Editing a minibinder against a bacterial antibiotic biosynthesis monooxygenase

The target is a bacterial protein annotated as an antibiotic biosynthesis monooxygenase, and the sequence used may be a single domain of it. The site combines a largely hydrophobic pocket, formed by helices and strands, with neighboring loops and an exposed helical surface.

Target sequence: MTGFDTTGRCREFTERLIGRPNPAATGARGRIKKGTNPMICRIWRGWTTPQNAAAYEEIVRGEVIPEIEARHIPGFRAIELMRRSLEDVVEFATIMWFVDIDAVKTFVGEDYETAHVPQRARNVLARFDERSAHYEILDRRDQFPTRA

Starting binder, 76 residues: SFRDLGFSEKDAYELGRFVAFLVRNGLFDKNLSDKELVKAYRRFVKENGIKPTRSEEALKKFVKAWKEFLKNSFYF

Computed backbone of the complex, before any changes:
């Protein structure tokens, strides 16, 4: 079983946490209050064959994310769907941003680390994280141009 | 989906907050009796300054749907 080259280097998302530059905010939005900033980052990864990547994207972008958004989960702040192509596999990562662990529990219940992957997604995934990782956000330093 | 279960966006905004209240108070994973659920809802609406317009039946339906959604939905 040597189809996926694990002898190389770690290809983790070392640089994905750098935020995008924002346009200059209008005055009322210049302050971020404590308690409204995301304090928990939930990360899950899944892998497809190159042939199944588009189908996975359609499921997640077209169905799963809209369904999550329609729940208006209190304390859920953002979701990012990310992809990178490797030699024989496409790796997807989903990063969800929550204000605290109670918001995560509202999303998925008390057993919040166990991922739930239904059959239609399993049909297109080659493998996936059985458990989602949760990170406490300790520091965020945006590299935007200085505001006036 | 929540829409397929008959819940509006207004329902999600209000009753999702009630579910979050149950979670914060350790009540979501409990098998609450009807009386206990109504008591929790009265506390929720009082603490949040909300007019209590939801029937016991609506609360039960919504909490049940939220729990079923957790069992059957893709969540990363």

The binder's tail, F74, Y75 and F76, lies in and around the pocket. Its third helix meets target R71, I73, T106 and V108, while its first helix runs past target H72 and P74 toward D102 and K105. All structures and outcomes here are computed, and none has been checked by experiment.

Edits are always to the binder. Each variant is compared with the parent, meaning the best design up to that point.

1. R24S changes a first-helix arginine that only grazes target D102. The variant ranks far worse, and no reliable binding pose emerges. So light a contact does not explain the drop, though the arginine's charge may help near the acidic D102, and serine is also less favorable in a helix.

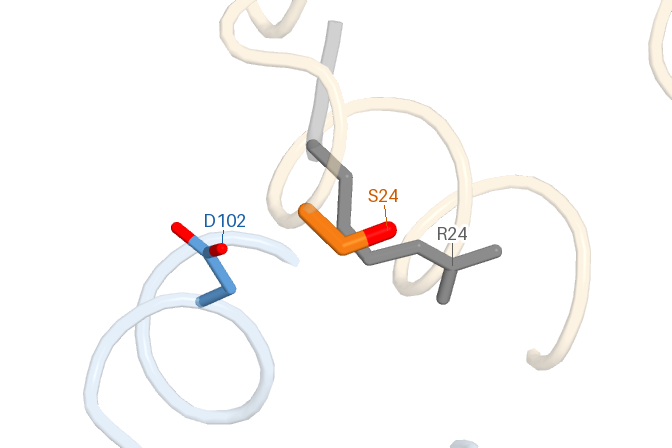
R24S near target D102, overlaid on the parent's pose, with the old side chain gray, the new one orange and target residues blue. In every panel, a dashed line is a polar contact in that particular model; a bond that most other predictions lack is treated as absent in the text.

2. N72D puts a negative charge on the third helix, where the asparagine brushes target H116 and P118. The edit is predicted to be neutral, so the parent stays. Aspartate makes the same faint contacts, although binder Y13 and D29 lose their packing with target H72 and E110. This peripheral position seems to accept a side chain of similar size.

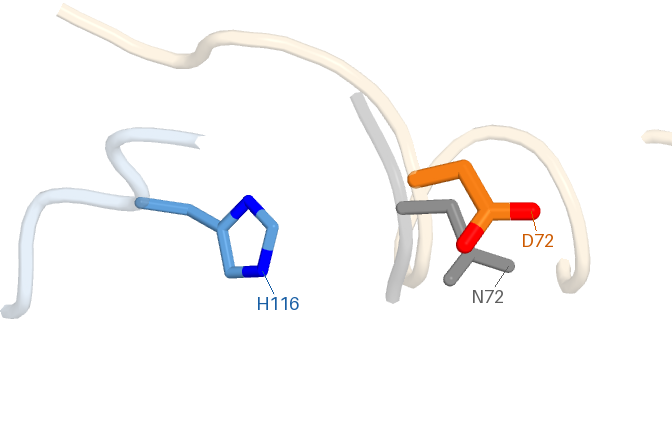
N72D beside target H116.

3. V23N/W66Y alters two helices. V23 rests against target D102, K105 and T106, while W66 lies against target R71, I73 and T106 and hydrogen-bonds to the T106 backbone. By the score, the pair is inferior, and its placement becomes uncertain. Asparagine is more polar than valine, and tyrosine cannot put a donor where the indole NH sits, but either edit could be responsible.

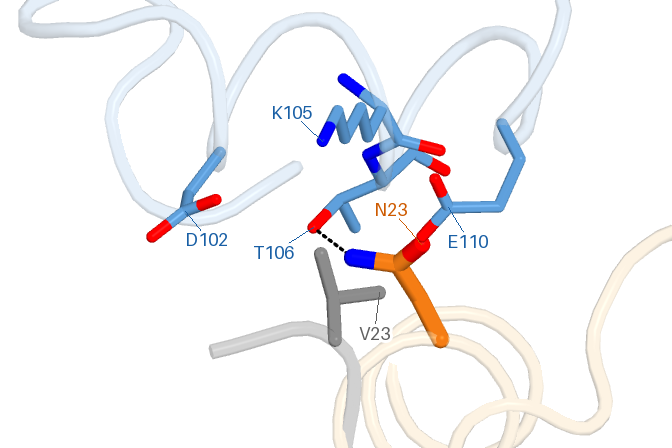
V23N with target D102, K105, T106 and E110.

4. Y75F removes a hydroxyl from the tail. The tyrosine contacts target F107, V108, A115 and H116, and shares a backbone hydrogen bond with H116. This variant ranks better and becomes the parent. Phenylalanine keeps that bond and the packing with F107, V108 and H116, while the A115 contact and the one between binder D29 and target E110 drop out. The hydroxyl had no evident hydrogen-bond partner, so a plain ring probably suits this mostly nonpolar spot better.

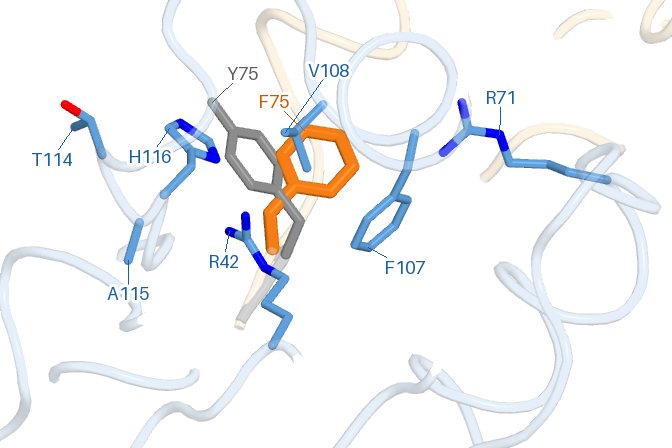
Y75F among target residues including F107, V108, A115 and H116.

5. F74L replaces a tail ring surrounded by target W44, Y56, V64, V117, P118 and A121. The change is predicted to be deleterious. The binder shifts, and leucine ends up against target F107 and V108. The binder's N-terminus gains contacts with target P66 and E67, but binder K71 and S73 lose their backbone hydrogen bonds to target H116. Hydrophobicity alone seems insufficient here, with the ring's size and shape probably holding the tail in register.

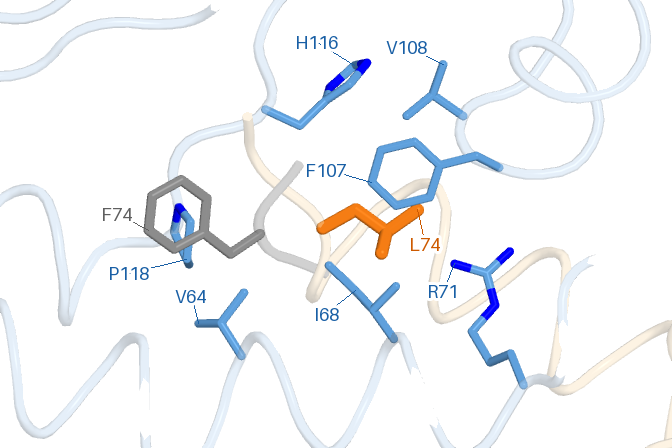
F74L with target V64, F107, V108, H116 and P118.

6. A20L/F76E edits the first helix and the terminal residue. A20 sits against target P74. F76 reaches among target W44, V60, V64, I65, I68, I79 and T94, with its backbone hydrogen-bonded to target R42 and S132. The result is far inferior by the score, with no dependable pose. Burying glutamate in that hydrophobic pocket should be costly, and leucine may crowd the proline, though the two effects cannot be separated.

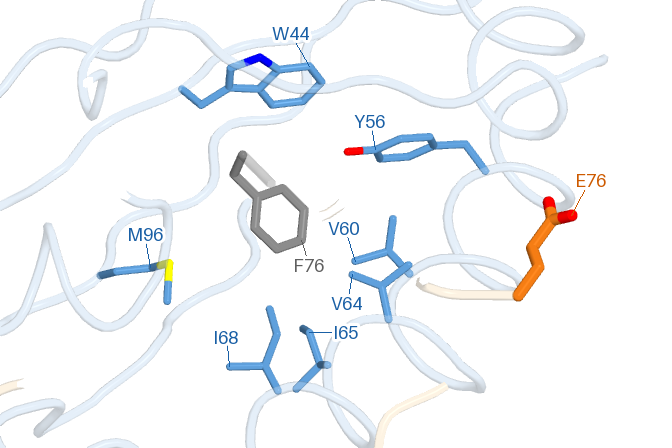
F76E overlaid on the parent's pose, with target W44, Y56, V60, V64, I65, I68 and M96.

7. W66H shrinks the third-helix tryptophan, which in this parent touches target R71 and T106 and bonds to the T106 backbone. It ranks worse. Histidine holds no consistent contact and the binder moves. Binder F74 picks up target V60, but binder F2, E9 and R17 lose their packing with target R71, H72 and P74. Histidine can donate a hydrogen bond, yet probably lacks the reach and surface of the indole.

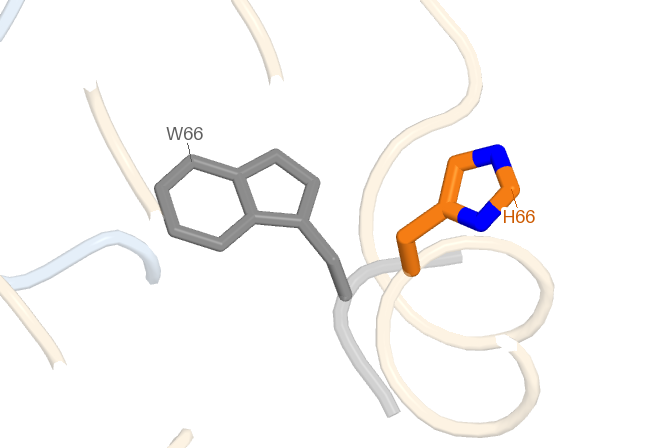
W66H, with the parent binder overlaid on the new pose and no target residue near enough to draw.

8. Y13E/F69M replaces two aromatics: Y13, now only skimming target H72, and F69, which leans on target R71. Together the edits are predicted to be strongly deleterious, and the binder cannot be placed with confidence. Losing flat rings beside histidine and arginine is a plausible cause, but neither edit is tested alone.

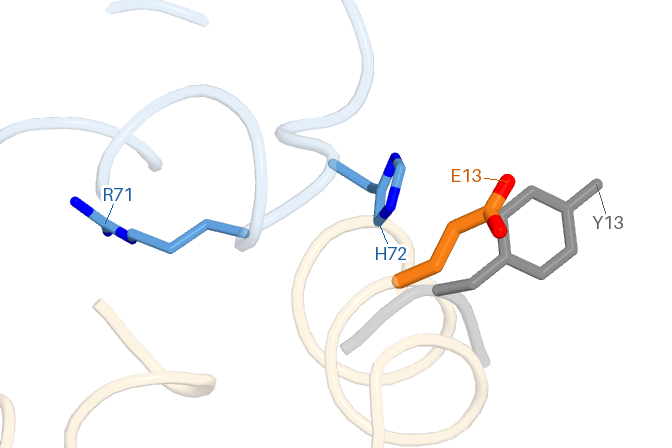
Y13E overlaid on the parent's pose, near target R71 and H72.

9. F2E swaps the N-terminal ring that lies against target R71 for an acid. The variant ranks far worse and yields no trustworthy pose. Glutamate might seem a natural partner for arginine, but an exposed salt bridge is often worth little. The ring may supply packing, against the target or within the binder, that glutamate cannot replace.

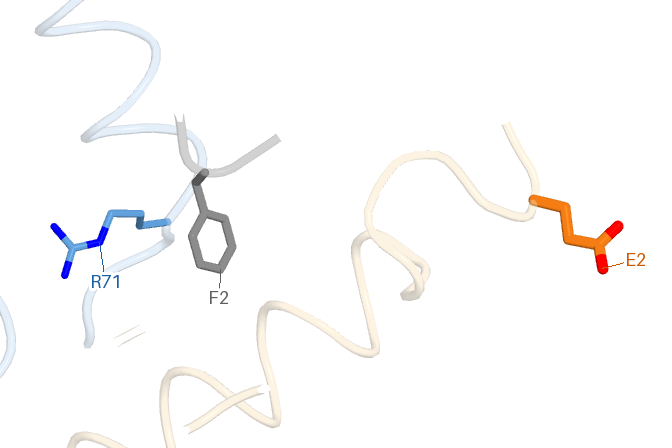
F2E overlaid on the parent's pose, next to target R71.

10. F2Y/F69W enlarges two rings that both contact target R71. The combination is superior by the score and is carried forward. Y2 moves to target A70, while W69 spreads across target E67, I68, R71, I73 and F107. Binder Y13 gains a hydrogen bond to target H72, and binder K71 loses its bond to target H116. The broader tryptophan contact is an appealing explanation, although this variant cannot divide the credit.

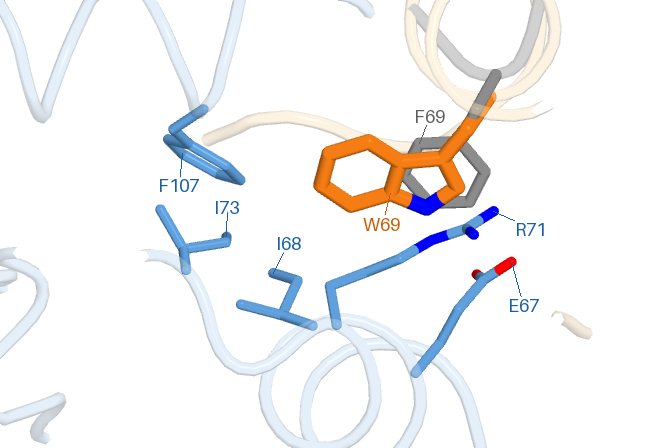
F69W with target E67, I68, R71, I73 and F107.

11. R24Q/W69F neutralizes the arginine at the edge of target D102 and trims the ring that spans target E67, I68, R71, I73 and F107. The pair proves far inferior by the score, leaving the pose unresolved. Lost charge, lost packing or both could account for it.

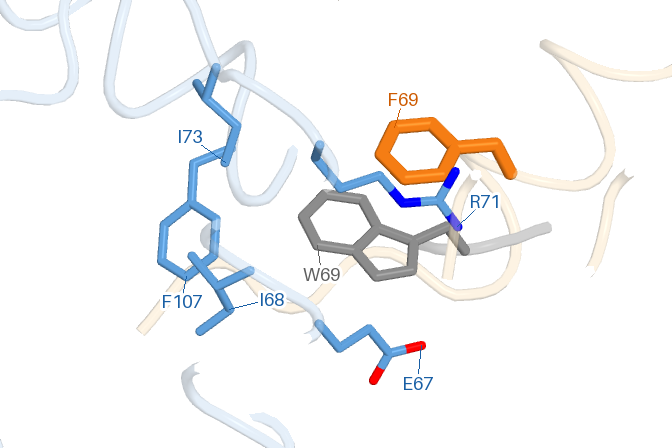
W69F overlaid on the parent's pose, with target E67, I68, R71, I73 and F107.

12. W66Q puts a flexible amide in place of the indole, which now contacts target I73 and T106 and still bonds to the T106 backbone. The prediction is strongly deleterious, with no convincing pose. As with histidine, a hydrogen-bond donor is apparently not enough without the large, rigid ring that positions it.

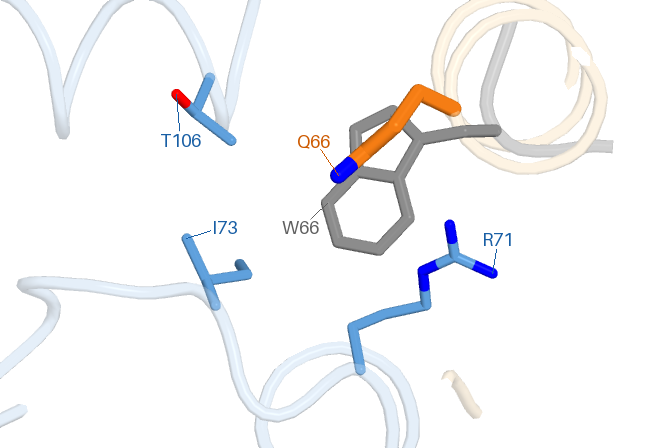
W66Q with target R71, I73 and T106.

13. R17K/A20I changes two first-helix residues that both rest on target P74. This variant ranks far worse, and no binding mode stands out. Lysine preserves the charge, so the bulk of a branched isoleucine in alanine's space is a reasonable suspect. Both variants that enlarge A20 carry a second edit, however, so this remains a guess.

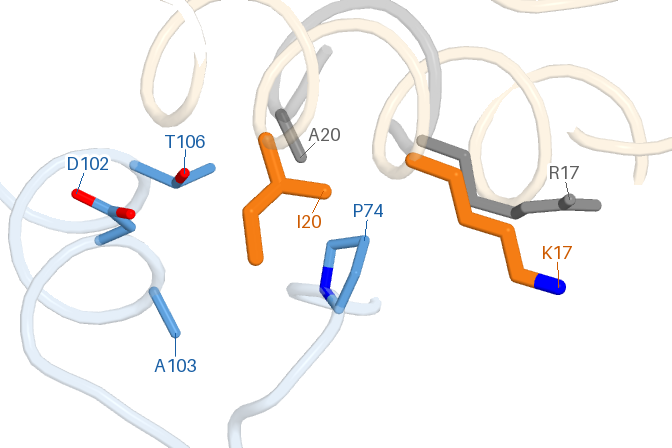
R17K/A20I with target P74, D102, A103 and T106.

14. N72E/F76E introduces two acids, one where N72 grazes target H116 and one where F76 fills the pocket and bonds through its backbone to target R42 and S132. By the score, it is far inferior. The pose shifts and neither glutamate keeps a stable contact. Binder W69 also loses target I68 and I73, and binder S73 loses its bond to target H116. Since aspartate is tolerated at binder position 72, F76E is the likelier cause, though it is not isolated.

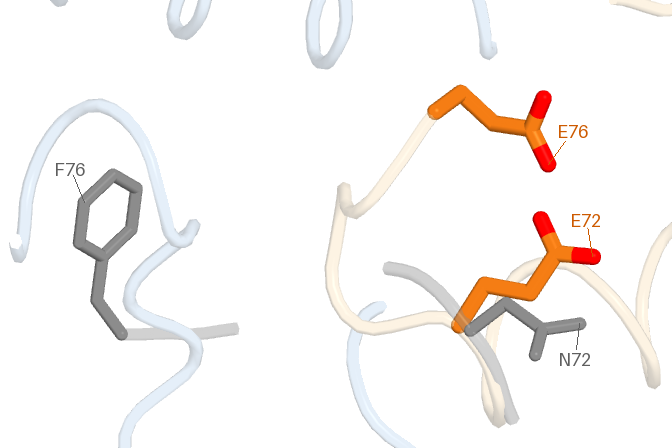
N72E/F76E, with the parent binder overlaid on the new pose and no target residue close enough to show.

15. W69F, by itself, restores the starting residue where tryptophan covers target E67, I68, R71, I73 and F107. The reversion is predicted to be strongly deleterious, and the pose is no longer well defined. This supports W69 as the main source of the gain in variant 10, and means variant 11 says little about R24Q. Phenylalanine was workable alongside binder F2, so the need for the larger ring may depend on having Y2.

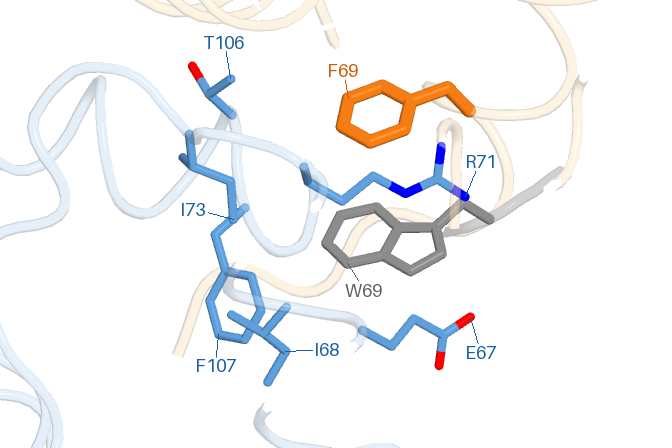
W69F overlaid on the parent's pose, with target E67, I68, R71, I73, T106 and F107.

16. L70I moves the branch point of a third-helix side chain that touches target V108. The variant ranks better and takes over as parent. Isoleucine keeps V108 and adds target G109. With size and hydrophobicity essentially unchanged, a closer fit to this stretch of the target is the likely reason.

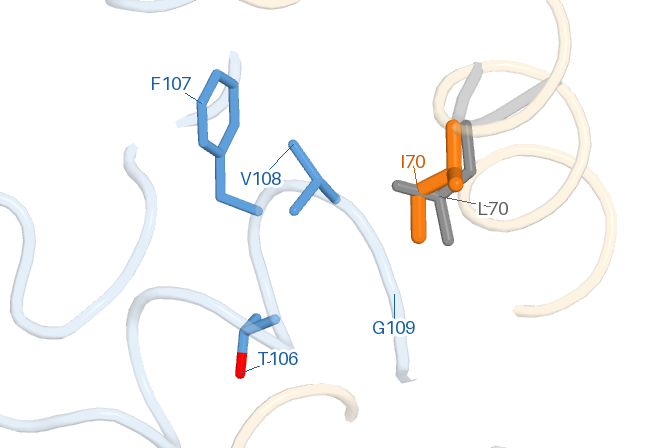
L70I with target T106, F107, V108 and G109.

17. W66Q/F76T makes two aromatic positions smaller and more polar. W66 contacts target R71, I73 and T106, with its bond to the T106 backbone, and F76 occupies the pocket. The variant ranks far worse. Q66 only brushes R71 and T106, while T76 reaches just target W44 and T94 and loses the backbone bonds to target R42 and S132. Binder E9 also loses its hydrogen bond to target H72. Threonine probably underfills the pocket, but W66Q was already very costly alone, so the share due to F76T is unknown.

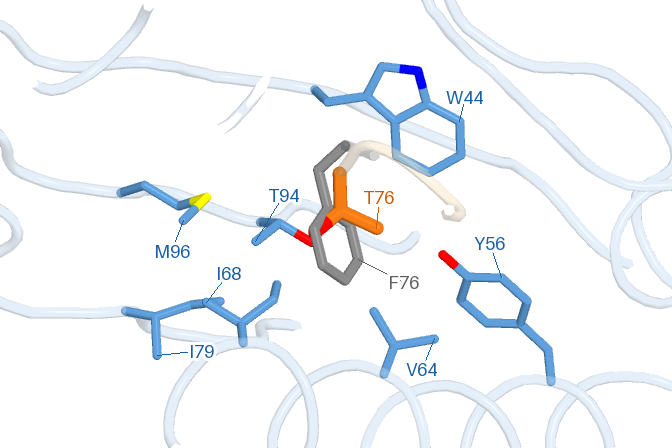
F76T with target W44, Y56, V64, I68, I79, T94 and M96.

The best design overall is variant 16, which carries F2Y/F69W/L70I/Y75F. It ranks far better than the start, and its interface is predicted with confidence.

Final binder: SYRDLGFSEKDAYELGRFVAFLVRNGLFDKNLSDKELVKAYRRFVKENGIKPTRSEEALKKFVKAWKEWIKNSFFF

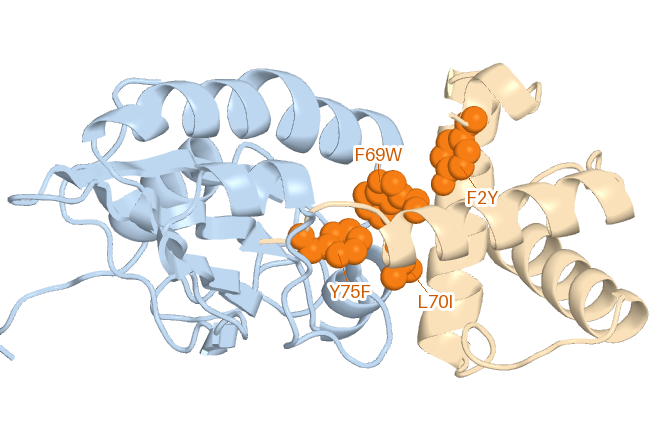
The final complex, with the target pale blue, the binder pale orange and side chains that differ from the start as orange spheres.

For this target, the predictions favor an aromatic tail supported by large hydrophobic residues on the third helix. In the tail, they favor phenylalanine at binder position 74, between target W44, Y56 and P118, and at 75, against target F107 and V108. F76 fills the pocket around target V60, V64, I65 and I68, though it was only edited in pairs. The tail backbone should stay placed to bond with target H116, R42 and S132.

On the third helix, the preference is for tryptophan at 66, bonding to the target T106 backbone, tryptophan at 69, across target R71, I73 and F107, and isoleucine at 70, by target V108 and G109. On the first helix, R24 near target D102 is worth keeping. Evidence for retaining binder Y13, R17, A20 and V23 is weaker because it comes from paired edits. Binder Y2 has no target contact in the final model and no demonstrated benefit of its own.

The predictions argue against shrinking the rings at binder positions 66, 69 and 74, placing an acid at 2, or putting polar side chains into the pocket at 76. What they reward are modest changes that keep a position hydrophobic while refining its fit.